The site on this thioredoxin related protein from Gammaproteobacteria posed a problem of mixed chemistry. A binder had to span a lysine- and arginine-bearing helix, acidic loops and strands, and the aromatic and aliphatic side chains among them. Every structure and effect on binding described here was a model's prediction, presumably a reasonable guess, and none was measured.

Target sequence: MNIVNYSTLRAIEIADLFHQCVHSIDTSVYSNEQQEAWAITPPDYQKWASRLLIKKPYLAIIDGRVAGFIELDPDGHIDCMYTCVDFQRRGVAKALFDHILAIATNSGIKRLYVEASIIAKPLFEKFGFETLQENSIERNQQILTNFSMQKLL

Starting nanobody sequence: QVQLVESGGGMVQPGGSLRLSCAASGFTFRYRFMSWVRRAPGKGPEWVSDISPDGEQTYYADSVKGRFTISRDNAKNTLYLQMNSLKPEDTALYYCVKDSMMTPWFFGSWGQGTQVTVSS

Numbering is sequential along each chain and follows no antibody scheme. Each mutant was built on and compared with the incumbent, the best design up to that point.

F106G/F107S, in CDR3, was predicted to strengthen binding and became the incumbent. The phenylalanines had rested on target L144 and W38, whereas in the shifted pose G106 grazed target N146 and S107 met target E115. Binder Y59 gained a hydrogen bond to target S50, although binder R32 lost its salt bridges to target D73 and D75. Shedding bulk may have let the loop settle better, but neither mutation was tested alone.

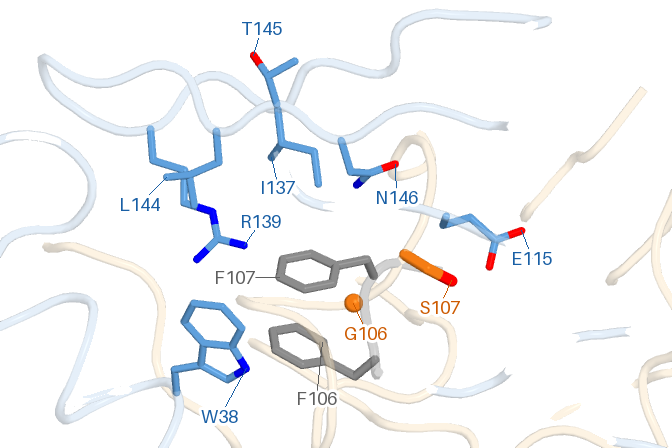
F106G/F107S near target W38, E115, L144 and N146, with old side chains gray, new ones orange and target residues blue. In every panel, a dashed line is a polar contact in that particular model; a bond that most other predictions lack is treated as absent in the text.

D99G, also in CDR3, made the modelled interaction much weaker. It removed an acid lying close to target D79, but the pose moved and the binder lost backbone hydrogen bonds to target K55 and W38. Glycine's flexibility may have cost more than the relief of repulsion returned.

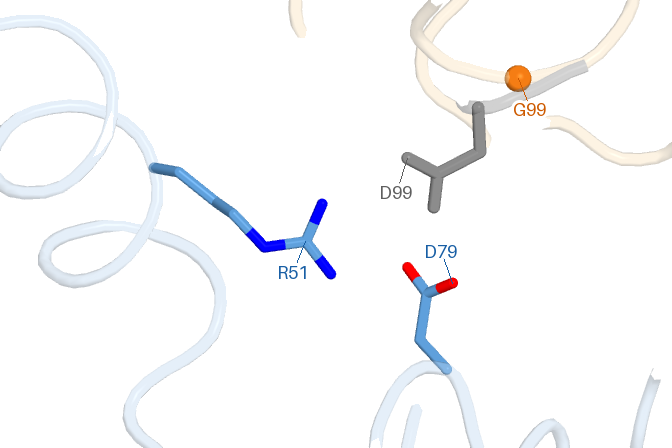
D99G with target R51 and D79.

With T103L, predicted affinity was far lower. Both side chains at this CDR3 position only brushed target W38, but neighboring binder M102 lost contact with target F18 and Y82 and its backbone hydrogen bond to W38. The larger leucine probably disturbed the loop's seating.

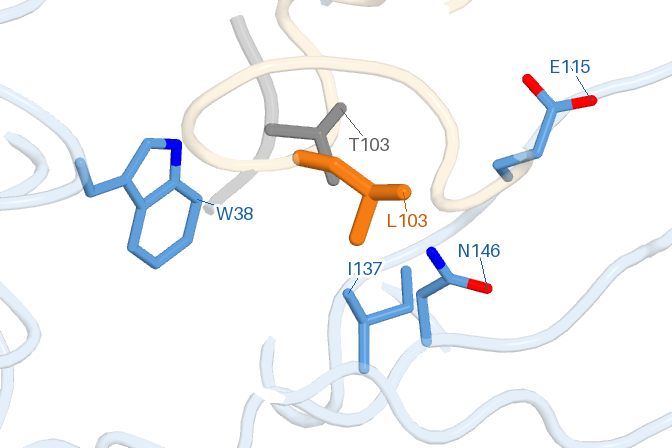
T103L with target W38, E115, I137 and N146.

M101T, in CDR3, was expected to reduce affinity. Methionine had lain against K47, W48 and R51 of the target helix, while threonine made only glancing contacts. A long, flexible nonpolar chain seemed better suited to the tryptophan ring and the hydrocarbon stems of the basic residues.

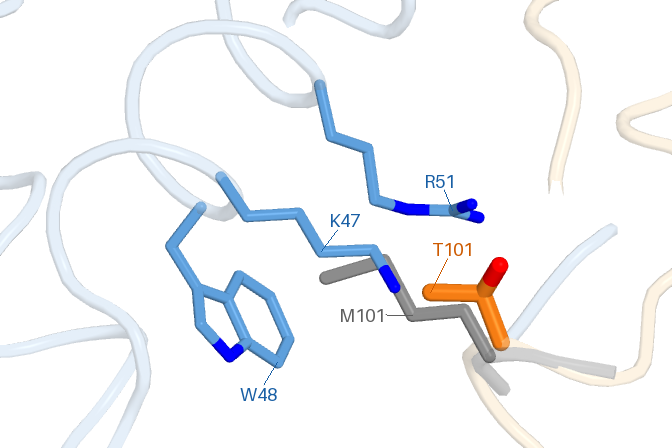
M101T beside target K47, W48 and R51.

The CDR2 mutant Y59M was predicted to bind worse. Methionine kept tyrosine's contact with target K47 but lost the hydrogen bond to target S50, suggesting that the hydroxyl was useful.

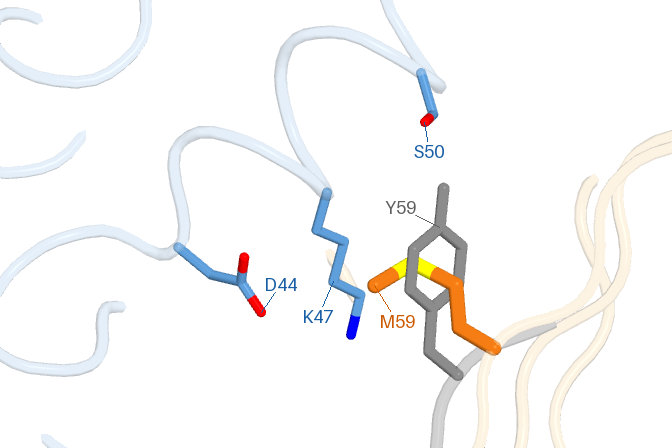
Y59M with target D44, K47 and S50.

M102F/G108A, in CDR3, was predicted to weaken binding greatly. Binder M102 had nestled among target F18, W48, R51, C80 and Y82. In a shifted pose, phenylalanine lost C80 and traded a backbone hydrogen bond to target W38 for one to Y82, while A108 lost glycine's backbone bond to target N146. The rigid ring may have fitted poorly, though the pairing left each mutation's share unresolved.

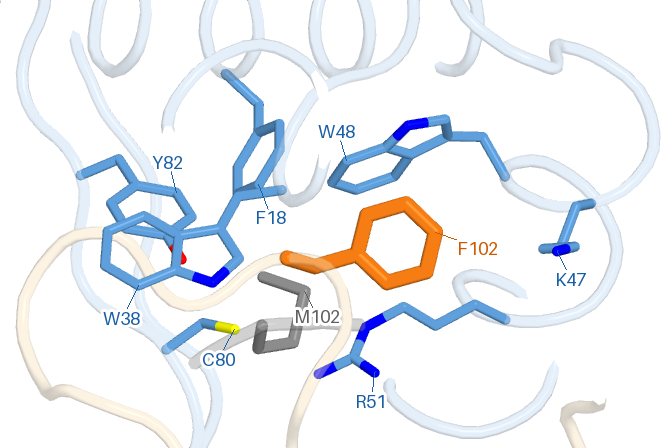
M102F among target F18, W38, W48, R51, C80 and Y82.

R32Y, in CDR1, lowered predicted affinity sharply. Arginine had leaned on target H77 and formed a salt bridge with target E115. Tyrosine hydrogen-bonded to target D73 and H77, but the pose changed and binder T28 and Y31 lost contacts with target D75. The new neutral bonds apparently could not replace a positive charge in this acidic patch.

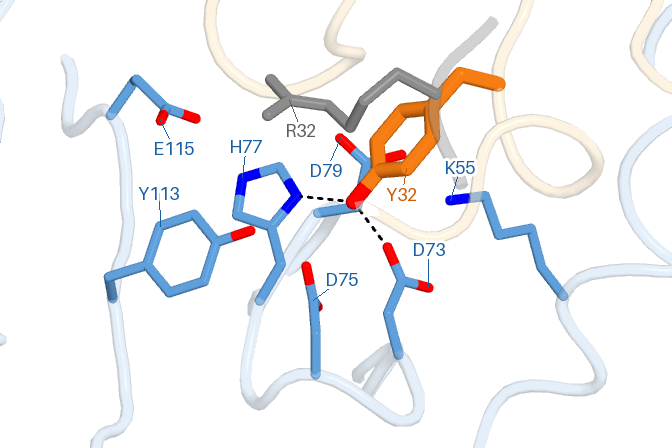
R32Y with target D73, D75, H77, D79 and E115.

T103S left predicted affinity about the same and was not kept. Serine sat more closely against target W38 than threonine had. Together with the leucine result, this suggested that the position tolerated a small hydroxyl side chain more readily than added bulk.

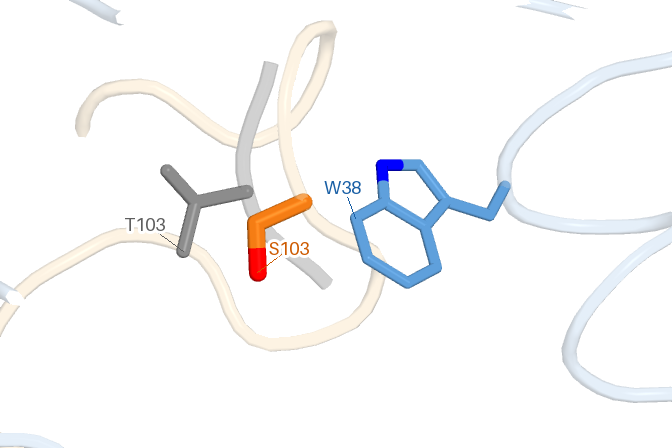
T103S beside target W38.

Q57Y, in CDR2, was expected to enhance affinity and was carried forward. Glutamine had scarcely reached target S50, whereas tyrosine lay against both S50 and I54, a turn apart on the target helix. Its broad ring plausibly covered nonpolar surface that the amide had left open.

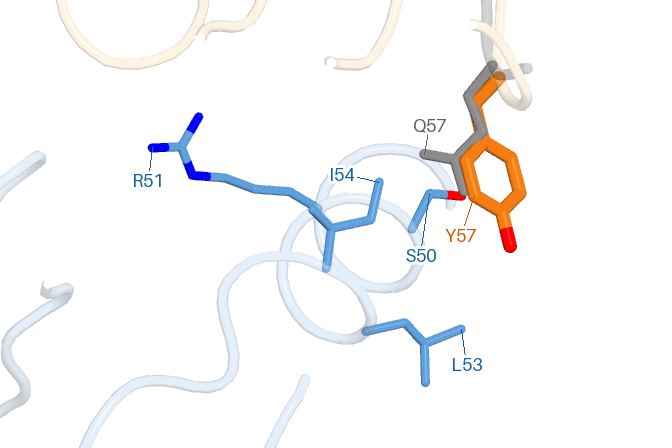
Q57Y along target S50, R51, L53 and I54.

G106Q made little difference to the modelled strength of the interaction, so the incumbent stayed. Glutamine reached target L144, where glycine had only skimmed target N146. As the pose shifted, binder M101 gained target F18 and C80 but left K47, and these changes may have offset one another.

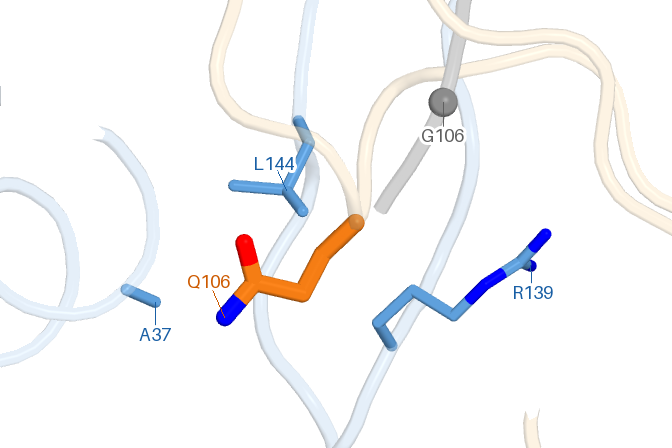
G106Q with target A37, R139 and L144, the old binder laid onto the new pose.

Y59W/M101Q was predicted to bind far worse. Tryptophan covered target K47 and S50 without tyrosine's hydrogen bond. Glutamine gave up methionine's contacts with target K47, W48 and R51, making a backbone hydrogen bond to target R139 instead. Both losses echoed the single mutants at these positions, and either could have contributed.

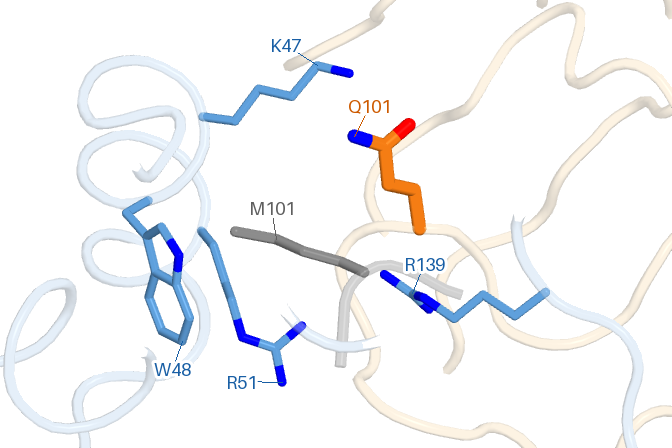
M101Q with target K47, W48, R51 and R139.

With P104L/W105G in CDR3, the modelled interaction became much weaker. Leucine kept proline's contact with target W38 and added Y82 and S117, but glycine surrendered tryptophan's contacts with target R139 and L144, and the pose moved. Removing a rigid proline and a large ring together may have left the loop too loose.

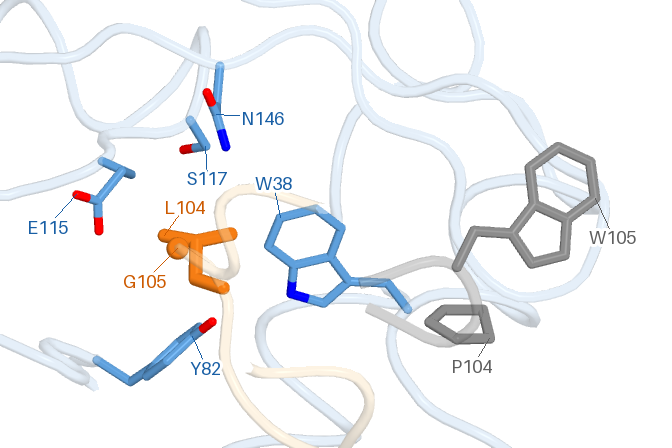
P104L/W105G with target W38, Y82, E115 and S117, the old binder laid onto the new pose.

Y59T was expected to reduce affinity greatly. Threonine hardly reached target K47 and made no hydrogen bond to target S50, and the salt bridge between binder R32 and target E115 also disappeared. A hydroxyl on a short side chain was apparently not enough, as tyrosine supplied both the reach and the bond.

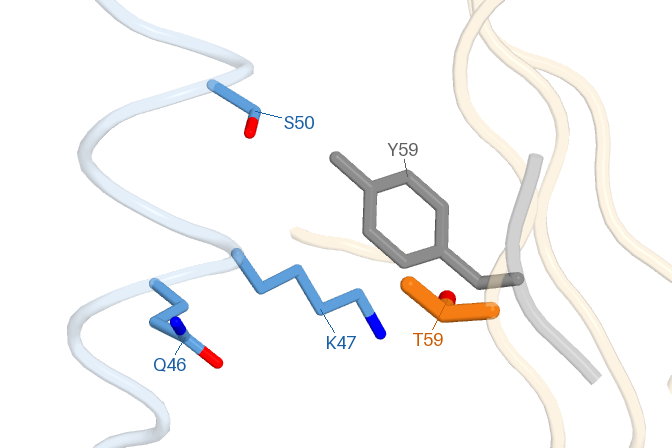
Y59T with target Q46, K47 and S50.

Predicted affinity was lower for M101H. Histidine stayed against target K47 and R51 and even hydrogen-bonded to R51, but lost target W48. Threonine and glutamine had lost that tryptophan too, which pointed to nonpolar contact with it as part of methionine's value.

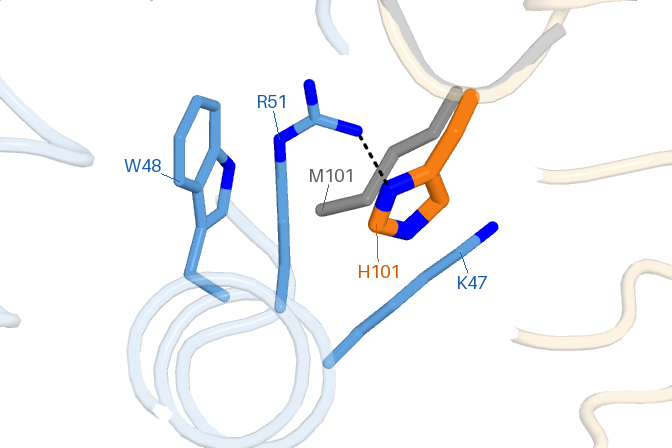
M101H beside target K47, W48 and R51.

D99I strengthened the modelled interaction and became the incumbent. Aspartate had sat near the like charges of target D79 and E115, while isoleucine only brushed D79. Binder M101 left target K47 and gained F18, C80 and a backbone hydrogen bond to W38. Since glycine had also removed the charge, on an earlier incumbent, the benefit probably came from easing repulsion while keeping a side chain that restrained the loop.

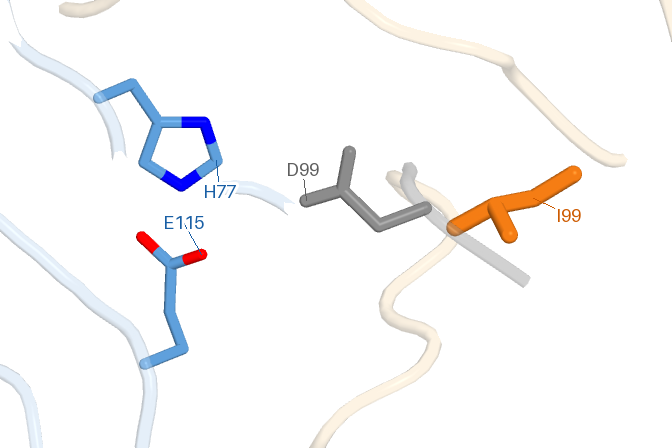
D99I with target H77 and E115.

G108A on its own was predicted to weaken binding and was not kept. Glycine had made faint contacts with target N135, I137 and N146, and alanine's with I137 and R139 were similarly faint. Binder W105 lost target A37, and binder M102 exchanged target D79 for Y82. These contacts did not clearly explain the result.

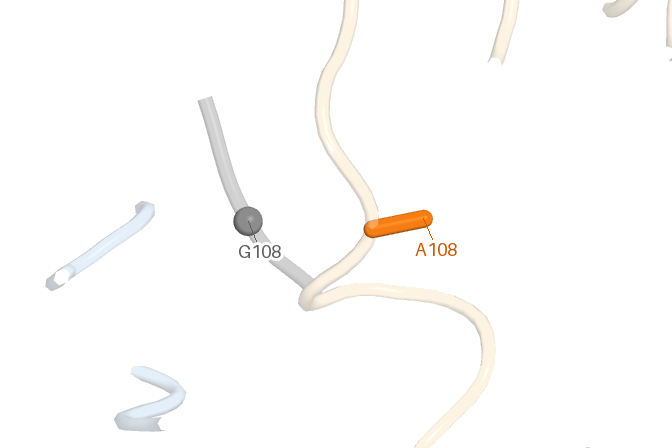
G108A, the old binder laid onto the new pose, with no target residue close enough to draw.

The best design of the series carried Q57Y/D99I/F106G/F107S. It was predicted to bind far better than the start, and its interface was modelled with confidence.

Final sequence: QVQLVESGGGMVQPGGSLRLSCAASGFTFRYRFMSWVRRAPGKGPEWVSDISPDGEYTYYADSVKGRFTISRDNAKNTLYLQMNSLKPEDTALYYCVKISMMTPWGSGSWGQGTQVTVSS

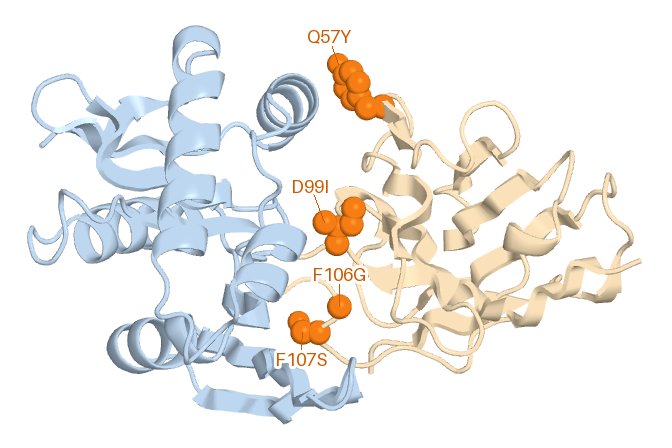
The whole final complex, target pale blue and binder pale orange, with side chains that differ from the start as orange spheres.

The predictions favored a binder that matched each part of the site in turn. In CDR3, they favored flexible nonpolar side chains at 101 and 102: in the final model, M101 lay against target F18, W48, R51 and C80, and M102 against target C80, M81, V114 and F124. Along the target helix, they favored tyrosines at binder 57 and 59, covering target I54, S50 and K47, while binder D50 paired with K47. Near the target's acids, they favored arginine at binder 32 and an uncharged, branched residue at 99.

The rest of CDR3 fared best in the models with threonine or serine at 103, the P104 and W105 pair intact, glycine or glutamine at 106 alongside serine at 107, and glycine at 108. The predictions argued against an acid or glycine at 99, polar replacements for M101, leucine at 103, paired phenylalanines at 106 and 107, and replacements for Y59 that gave up its hydrogen bond to target S50.